# Minibinder designs against a MarR family regulator

The target was a MarR family winged helix-turn-helix transcriptional regulator from Marivivens.

Target sequence: MASPSVGELMTRFGMAAQLFQTRLEAGLAPYGLTIPQMSVLSHLVALAKPLRVTEIARAVEVGQPAVTKMLTKFENAGWVGFITSAEDRRSKAVVATDNGRKLLAEVQQSIFPTLGGFFSEWKSEDLANFSEYLKKVIQLMDDRPQTNI

Starting binder sequence: SSEEEAQLELAEEAAKEYKKKYGLSDEEYENLKSEYENKIKKYFENGGDDDDDFFVELFILFFAAYFR

This is the structural model for those sequences.
């Protein structure tokens, strides 16, 4: 069996990545979420501390007006809360609520069986090898600056 | 276990991404990493029989670390 060309690999990887993103978007749509919106909410839940709007905007590389609009939507839905400091009332921080965490649990449980089901007949060894190769691809393609301090 | 070790490695990688994204101090980074490592260890100590919240927590962490 001939080895695949690099061109063939790049084409297949690009198709797989696009299909994955398309299916993730479809899984989020019933919850009224886009991928950037889920990303912002996930950051708040995962870090588990109050974050300022400017910090979120910088971290997700999205303009502050767009982040503010997302957070207003989230507050109206009960997924986040705004906190103002008595020391600086112009500085607002955002925290995920228990309802925001419950939403992400619902989303994950809706999406994970569908996406995971594509691999249901794979052997554990093949899953492990694929995961390791994906890890290598991610490390090679990550174009974000690294600080080695 | 081999699966537990893989999850611990992913949690560390994700915590490093959060450190970069939010400029976490070394202490904040270690606290974040330890929090998820403890959740992973608890899950595997229980034989993996329980906690829907465990997979939700890992999915949230990995999603946020690698998606913009």
């Amino acid at each position: 069996m001939a080895s695949p060309s690099v061109g063939e690999l790049m084409t297949r990887f690009g198709m797989a990545a696009q299909l994955f993103q398309t299916r993730l978007e479809a899984g989020l749509a019933p919850y009224g979420l886009t991928i950037p919106q889920m990303s912002v909410l996930s950051h708040l839940v995962a870090l588990a501390k109050p974050l300022r709007v400017t910090e979120i905007a910088r971290a997700v590389e999205v303009g502050q007006p767009a982040v503010t609009k997302m957070l207003t939507k989230f507050e109206n839905a009960g997924w986040v809360g705004f906190i103002t400091s008595a020391e600086d009332r112009r500085s607002k921080a955002v925290v995920a609520t228990d309802n925001g965490r419950k939403l992400l649990a619902e989303v994950q449980q809706s999406i994970f069986p569908t996406l995971g089901g594509f691999f249901s007949e794979w052997k554990s060894e093949d899953l492990a090898n694929f995961s390791e190769y994906l890890k290598k691809v991610i490390q090679l393609m990550d174009d974000r600056p690294q600080t080695n301090i | 276990s081999s699966e537990e070790e893989a999850q611990l490695e992913l949690a560390e990688e994700a915590a490093k991404e959060y450190k970069k994204k939010y400029g976490l101090s070394d202490e904040e980074y270690e606290n974040l990493k330890s929090e998820y490592e403890n959740k992973i260890k608890k899950y595997f100590e229980n034989g993996g029989d329980d906690d829907d919240d465990f997979f939700v927590e890992l999915f949230i962490l990995f999603f946020a670390a690698y998606f913009r």

All structures and outcomes here were predicted by computation, and none was measured.

## 1. Tyr36→Gln/Val56→Trp

Binder Tyr36, in helix 2, hydrogen-bonded to the backbone of target Ala46, while Val56, in helix 3, lay against target Ala105 and Gln108. The pair was predicted to be damaging, and the starting binder remained the parent sequence. The complex could not be modelled reliably. Glutamine may have missed the backbone bond, or tryptophan may have been too bulky.

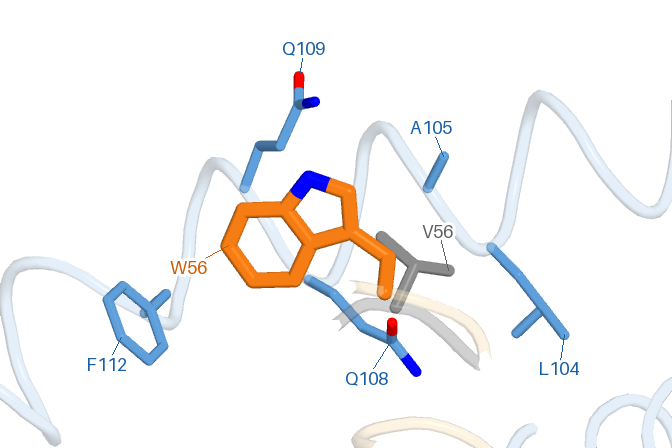
Val56→Trp near target Ala105 and Gln108, with the old side chain in gray, the new one in orange and target residues in blue. Each close-up shows one of several predicted models, with close polar atoms joined by dashes; the discussion ignores those that don't recur across predictions.

## 2. Leu24→Met/Glu28→Arg

Binder Leu24, in the loop after helix 1, touched target Leu47, and Glu28, in helix 2, formed a salt bridge with target Lys49. The modelled interaction got weaker, so both mutations were dropped. The binder's placement was uncertain, but repulsion between the new arginine and that lysine could have contributed.

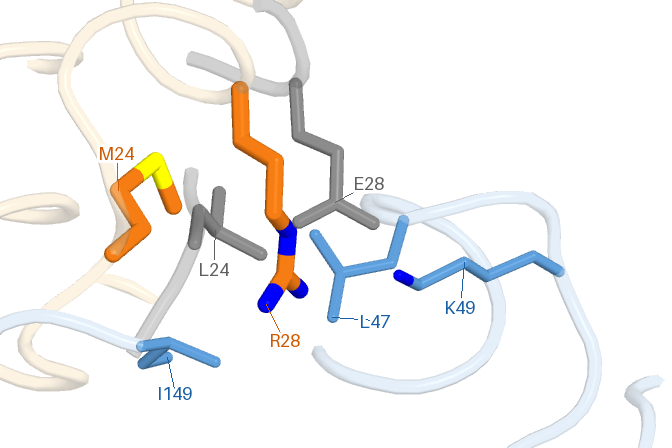
Leu24→Met/Glu28→Arg with target Leu47 and Lys49.

## 3. Leu24→Val/Phe59→Val/Ile60→Tyr

Binder Leu24 contacted target Leu47. In helix 3, Phe59 met target Met38 and Gln108, and Ile60 met target Ser42, Val45, Ala46 and Leu104. This design was predicted to be severely damaging and was discarded. No dependable complex emerged. The valines may have left gaps while the tyrosine crowded its site.

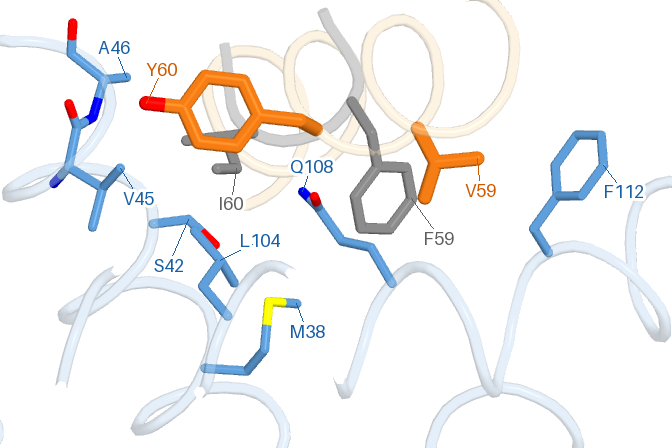
Phe59→Val/Ile60→Tyr among target Met38, Ser42, Val45, Ala46 and Gln108.

## 4. Glu28→Ala/Phe67→Leu

Binder Glu28 paired with target Lys49. Phe67, just beyond helix 3, rested against target Leu24 and Ile35, with its backbone bonded to target Ser39. The mutations were predicted to be tolerated, with no real gain, so the parent sequence stood. Ala28 had no stable partner, Leu67 touched target Ile35 and Ser39, and binder Phe62 and Tyr66 picked up target Phe112 and Phe20, respectively. The salt bridge seemed dispensable, and leucine probably preserved enough hydrophobic contact.

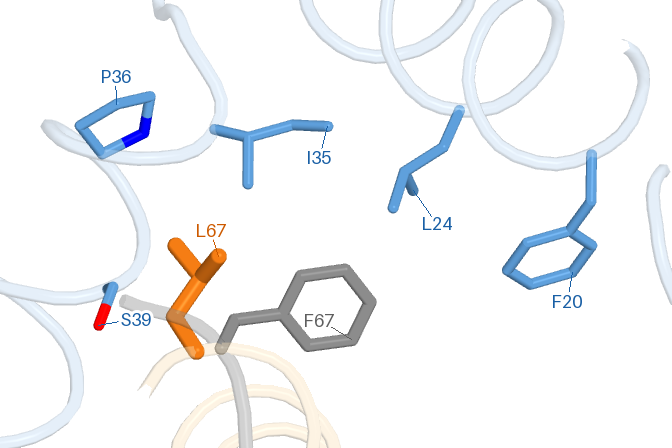
Phe67→Leu beside target Leu24, Ile35 and Ser39.

## 5. Glu28→Thr/Ala64→Ser

Along with Glu28, the partner of target Lys49, this design changed binder Ala64 in helix 3, which sat against target Ser42 and His43 and made a backbone hydrogen bond to the histidine. A weaker modelled interaction left the parent sequence in place. The docking was unreliable. Since design 4 had managed without the salt bridge, suspicion fell on serine, whose hydroxyl may have suited a close-fitting site poorly.

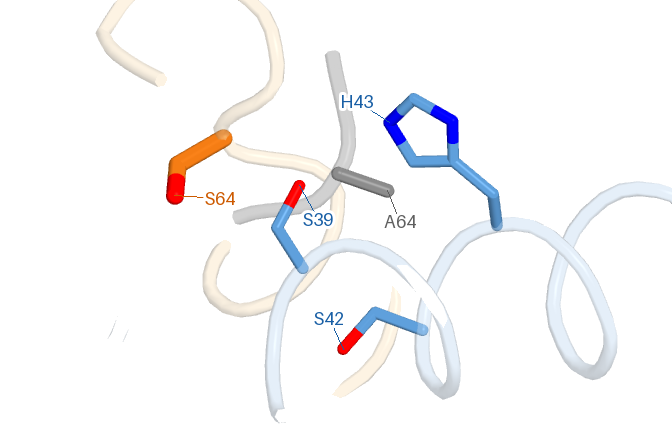
Ala64→Ser, overlaid on the parent's pose, with target Ser39, Ser42 and His43.

## 6. Tyr22→Met/Leu61→Val/Phe67→Asn

Binder Tyr22, in helix 1, hydrogen-bonded to target His43 and also touched target Leu47, Leu51, Glu55 and Ala59. Leu61, in helix 3, had no consistent target contact, and Phe67 covered target Leu24 and Ile35. The combination was predicted to be damaging and was not kept. It gave no trustworthy complex to inspect, though methionine lacked tyrosine's hydroxyl and asparagine was an unlikely match for a hydrophobic patch.

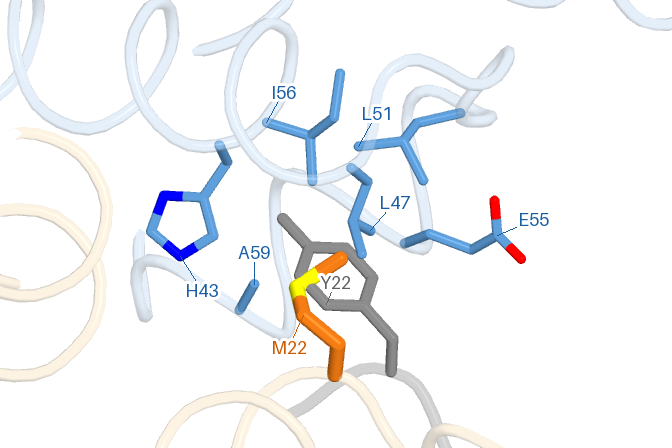
Tyr22→Met near target His43, Leu47, Leu51, Glu55 and Ala59.

## 7. Tyr18→Glu/Ala64→Lys

Binder Tyr18, in helix 1, lay across target His43, Ala46 and Leu47, and Ala64 adjoined target Ser42 and His43. The modelled interaction became much weaker, and the design was set aside. Its binding mode was unresolved. Both mutations put charges where uncharged side chains had packed, which probably made them costly to bury.

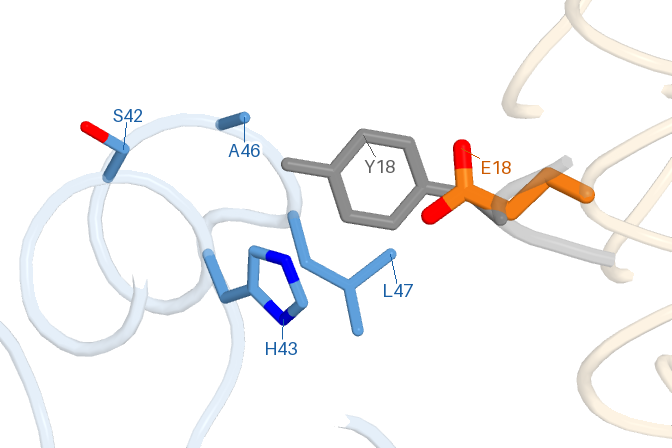
Tyr18→Glu, superimposed on the parent's pose, with target His43, Ala46 and Leu47.

## 8. Lys21→Gln/Tyr36→Arg/Phe59→Glu

Binder Lys21, in helix 1, touched target His43 and lay near the like-charged target Arg144. Tyr36 bonded to the backbone of target Ala46, and Phe59 contacted target Met38 and Gln108. Together the mutations were predicted to be highly damaging, so the parent sequence was unchanged. No credible arrangement was found. Replacing aromatic rings with charged groups was a plausible cause, particularly beside the hydrophobic target Met38.

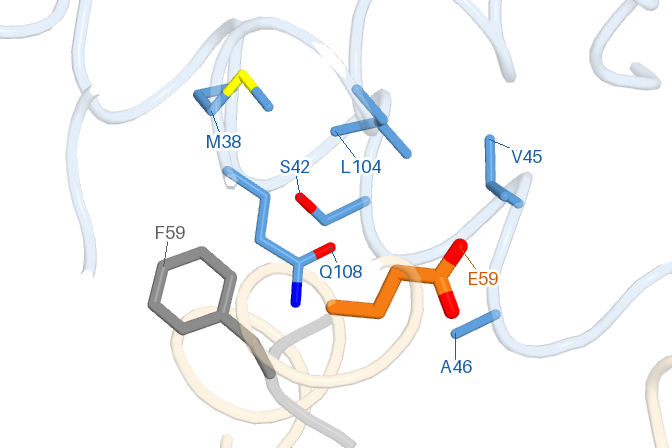
Phe59→Glu with target Met38, Leu104 and Gln108.

## 9. Val56→Thr/Ile60→Ala

Binder Val56 touched target Ala105 and Gln108, and Ile60, a turn further along, touched target Ser42, Val45, Ala46 and Leu104. This pair was predicted to be advantageous and became the new parent sequence.

Thr56 now met target Leu104, while Ala60 kept target Ser42, Val45 and Ala46. Binder Phe63 gained target Ser42, and Phe67 gained target Phe20. The hydrogen bond to target His43 passed from binder Tyr22 to Tyr18. Less bulk may have let helix 3 settle more snugly, although neither mutation was tested alone.

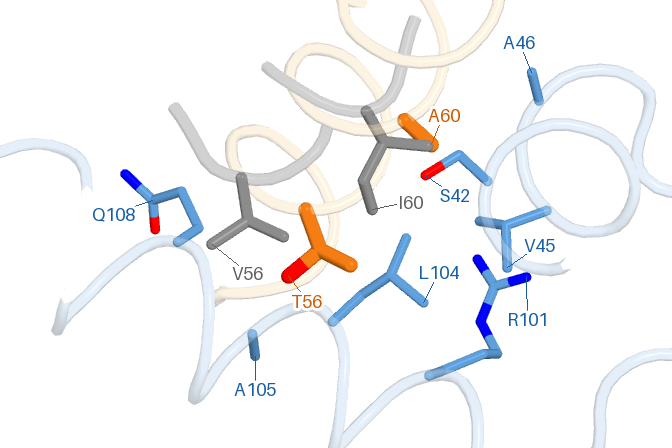
Val56→Thr/Ile60→Ala against target Ser42, Val45, Ala46, Leu104 and Ala105.

## 10. Tyr18→Phe/Ala60→Gly/Phe63→Tyr

Binder Tyr18 bonded to target His43 and touched target Leu47, and Ala60 faced target Ser42, Val45 and Ala46. Phe63, in helix 3, nestled among target Leu24, Ile35, Met38, Ser39 and Ser42. The modelled interaction was essentially unchanged, and design 9 stayed the parent sequence.

Phe18 still covered target His43 and Leu47, with binder Tyr22 resuming the hydrogen bond to the histidine. Gly60 made only glancing contact, whereas Tyr63 kept most of its neighbours and bonded to the backbone of target Ile35. Gains and losses may have cancelled.

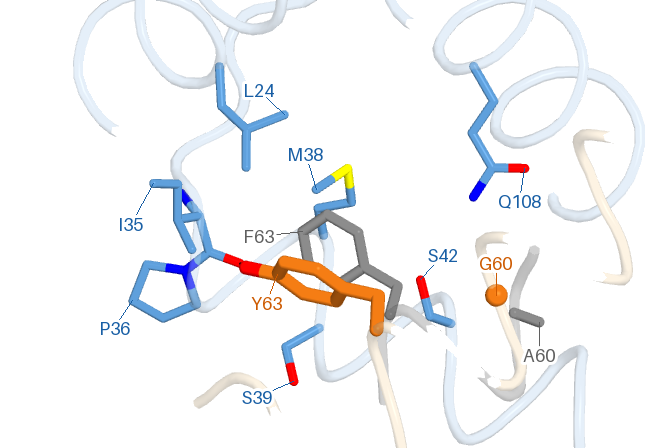
Ala60→Gly/Phe63→Tyr with target Leu24, Ile35, Met38, Ser39 and Ser42.

## 11. Tyr18→His/Ala60→Ser

Binder Tyr18 lay against target His43 and Leu47, and Ala60 against target Ser42, Val45 and Ala46. These mutations were predicted to be very damaging and were abandoned. The model could not place the binder with confidence. Since phenylalanine and glycine had been tolerated at these positions, added polarity at one or both seemed a likelier cause than size.

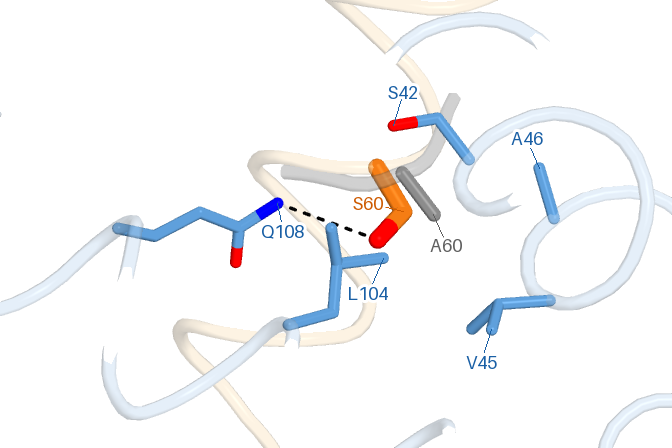
Ala60→Ser facing target Ser42, Val45 and Ala46.

## 12. Glu13→Leu/Tyr22→Phe

Binder Glu13, in helix 1, formed a salt bridge with target Lys135, and Tyr22 touched target His43 and Ala59. The modelled interaction weakened, so design 9 was retained. Leu13 made no lasting contact, while Phe22 kept the tyrosine's partners. The lost salt bridge was the visible difference, though phenylalanine also removed the option of a hydrogen bond from position 22.

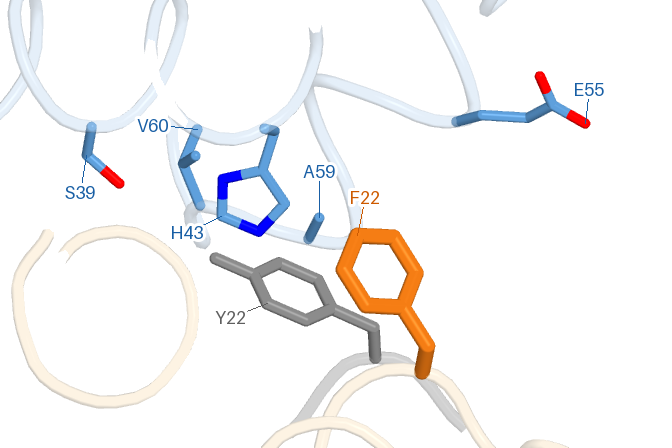
Tyr22→Phe beside target His43 and Ala59.

## 13. Tyr18→His/Ala60→Tyr/Phe67→Tyr

Binder Tyr18 contacted target His43 and Leu47, Ala60 contacted target Ser42, Val45 and Ala46, and Phe67 contacted target Phe20 and Leu24. The design was predicted to be strongly damaging and went no further. Its docking was too uncertain to interpret. His18 and Tyr60 had each appeared in an earlier design that fared poorly, so little could be concluded about Tyr67.

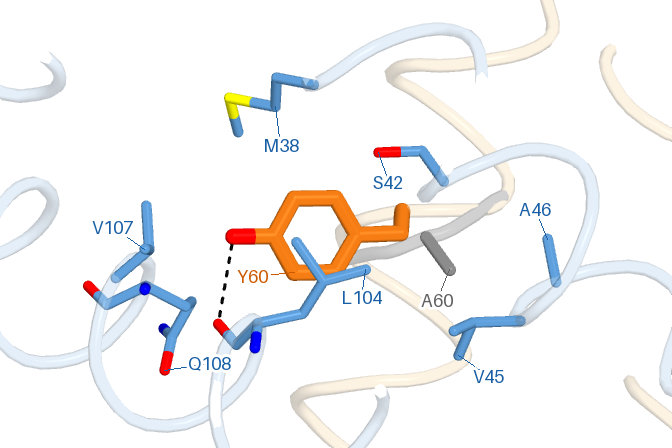
Ala60→Tyr among target Ser42, Val45, Ala46 and Leu104.

## 14. Lys20→Arg/Phe63→Gln/Arg68→Trp

Binder Lys20, in helix 1, paired with target Asp142, and the C-terminal Arg68 with target Glu61. Phe63 occupied the patch around target Leu24, Ile35 and Met38. The modelled interaction got weaker, and the mutations were not adopted.

The binder shifted, with Gln63 bonding to target Gln108 and touching target Phe112. Arg20 and Trp68 only grazed the target, and binder Phe59 lost target Met38 and Val107. Removing the ring at position 63 may have released a hydrophobic anchor.

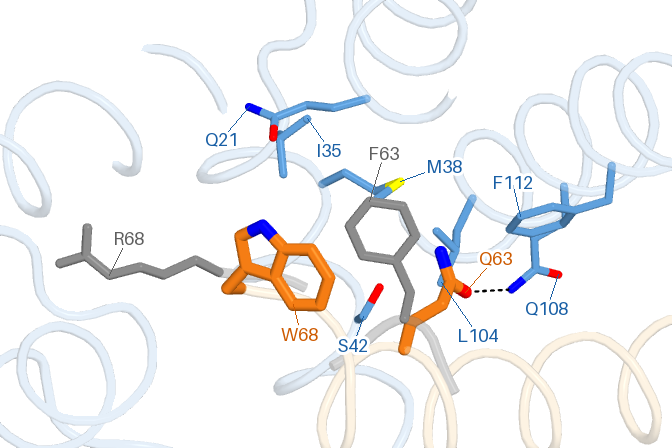
Phe63→Gln/Arg68→Trp with target Ile35, Met38, Gln108 and Phe112.

## 15. Tyr18→Met/Lys20→Arg/Asp52→Ile

Binder Tyr18 bonded to target His43 and touched target Leu47, Lys20 paired with target Asp142, and Asp52, in helix 3, had no steady partner. The modelled interaction grew stronger, making this the parent sequence.

Met18 kept both neighbours, while binder Tyr22 regained its hydrogen bond to target His43 and its contact with target Leu47. Ile52 brushed target Ala105 and Gln109. Arg20 lost the salt bridge and approached the like-charged target Arg144, which did not explain a gain. Flexible, nonpolar methionine may have helped helix 1 fit, but its effect was not isolated.

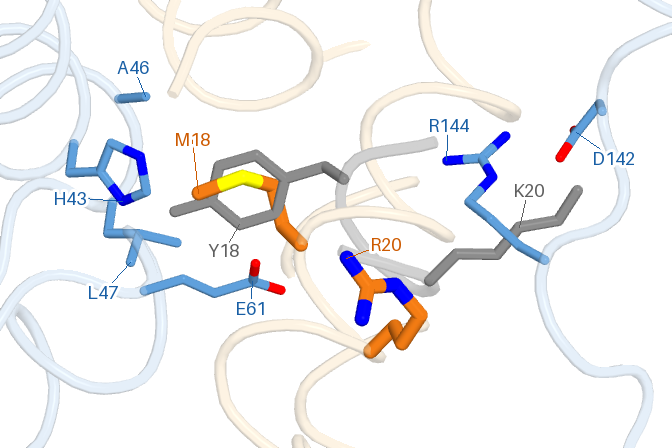
Tyr18→Met/Lys20→Arg near target His43, Leu47, Asp142 and Arg144.

## 16. Arg20→Lys/Thr56→Trp

Binder Arg20 lay near target Arg144, and Thr56 rested against target Leu104 and Ala105. The pair was predicted to be severely damaging, leaving design 15 as the parent sequence.

Lys20 scarcely reached the target. Trp56 spread over target Ala105, Gln108, Gln109, Phe112 and Pro113, but binder Phe59 lost target Met38, and Ala60 lost target Ser42 and Ala46. Lysine had been present in earlier parents, so the likelier explanation was that tryptophan propped helix 3 away from its site, consistent with design 1.

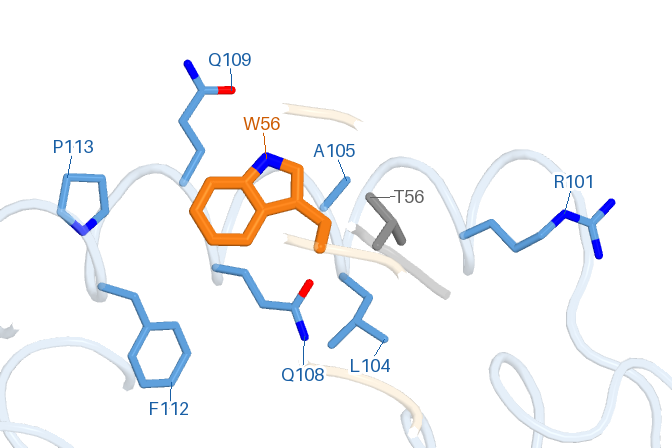
Thr56→Trp with target Leu104, Ala105, Gln108, Gln109, Phe112 and Pro113.

## 17. Tyr22→Gln/Glu57→Asp

Binder Tyr22 bonded to target His43 and touched target Leu47, Leu51, Glu55 and Ala59. Glu57, in helix 3, had no regular partner. The mutations were predicted to be advantageous, and both were carried forward in a new parent sequence.

Gln22 kept the bond to target His43 and the contacts with target Leu47 and Ala59, adding a backbone hydrogen bond with target Arg58. Asp57 formed a salt bridge with target Arg101, and binder Glu28 again paired with target Lys49. The amide apparently stood in for the tyrosine hydroxyl, and the shorter acid may have placed its charge better. Either could have produced the gain.

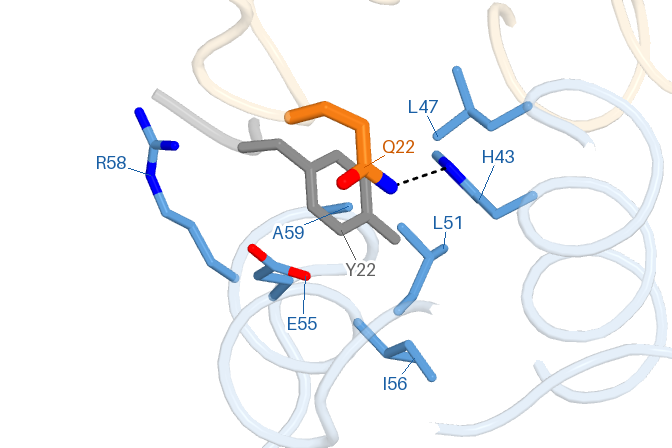
Tyr22→Gln beside target His43, Leu47, Arg58 and Ala59.

## 18. Asp53→Asn/Ala64→Val

Binder Asp53, in helix 3, held target Arg101 through a salt bridge and a backbone hydrogen bond, while Ala64 sat against target Ser42 and His43. A far weaker modelled interaction meant that design 17 was kept.

Asn53 hardly contacted target Arg101. Val64 retained its neighbours but lost the backbone bond to target His43. Binder Phe63 also lost target Ile35, and Phe67 its bond to target Ser39. Valine may have pushed this end of the helix outward, with the missing charge possibly adding to the cost.

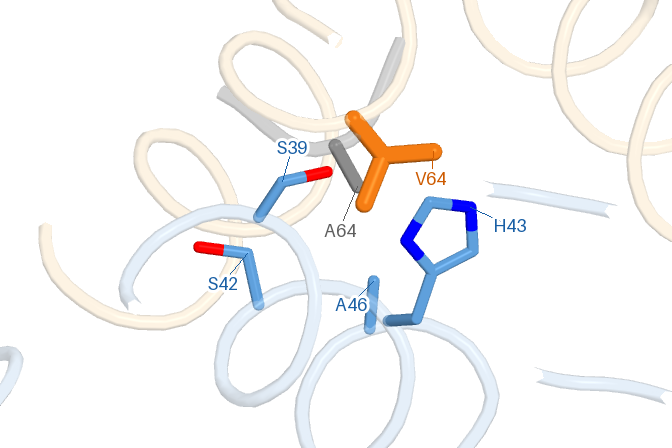
Ala64→Val against target Ser39, Ser42 and His43.

## 19. Arg20→Asn/Arg68→Gln

Binder Arg20 lay against target Arg144, and Arg68 only skimmed target Pro36, Ser39, Val60 and Glu61. Both mutations together were predicted to be tolerated, without improving on the parent sequence, and were not kept. Asn20 lightly touched target Pro145 and Thr147, Gln68 met target Val60, and binder Met18 and Lys21 lost contact with target His43. Neither arginine seemed essential, although relief of charge repulsion could have masked the losses.

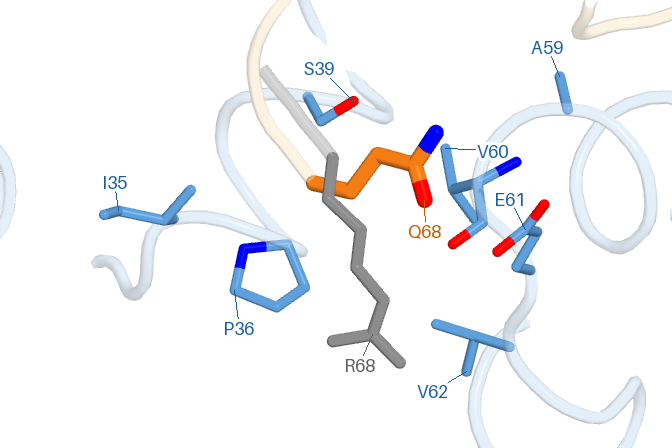
Arg68→Gln near target Pro36, Ser39, Val60 and Glu61.

## Final design

Design 17 was the best overall, with a confidently modelled interface and a predicted interaction much stronger than the starting binder's. It carried Tyr18→Met/Lys20→Arg/Tyr22→Gln/Asp52→Ile/Val56→Thr/Glu57→Asp/Ile60→Ala.

Final binder sequence: SSEEEAQLELAEEAAKEMKRKQGLSDEEYENLKSEYENKIKKYFENGGDDDIDFFTDLFALFFAAYFR

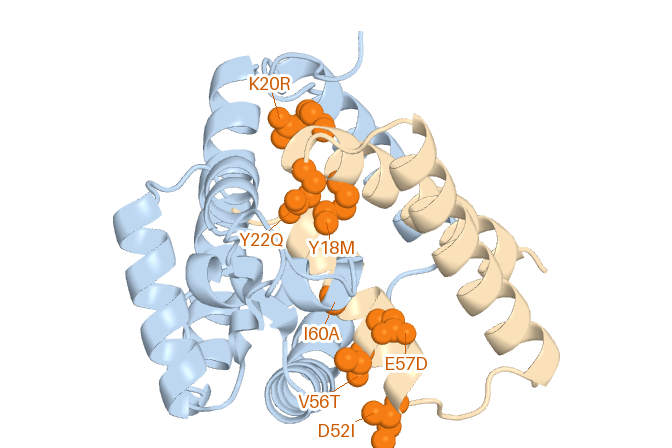
The whole final complex, with the target in pale blue, the binder in pale orange and side chains that differ from the start as orange spheres.

## What the predictions favored

The predictions favored a close-fitting binder helix 3, with compact residues at Thr56, Ala60 and Ala64 against target Leu104, Ala105, Val45, Ala46, Ser42 and His43. They also favored large hydrophobic side chains at binder positions 59, 63 and 67, covering target Phe20, Leu24, Ile35, Met38 and Val107. Phenylalanine served at each, and designs with Tyr63 or Leu67 were tolerated.

Around target His43 and Leu47, the preferred binder had methionine, tyrosine or phenylalanine at position 18 and a hydrogen-bonding side chain, glutamine or tyrosine, at 22. Binder Tyr36 kept its bond to the backbone of target Ala46. Acidic binder residues complemented the target's arginines, with Asp53 and Asp57 at target Arg101 and Glu17 at target Arg144. Binder positions 20, 28 and 68 appeared less demanding.

The modelled results argued against tryptophan at binder position 56, tyrosine or serine at 60, anything larger than alanine at 64, histidine or glutamate at 18, and polar, non-aromatic replacements for the phenylalanines at 59, 63 and 67. Because mutations were always made in combination, these preferences remained inferences.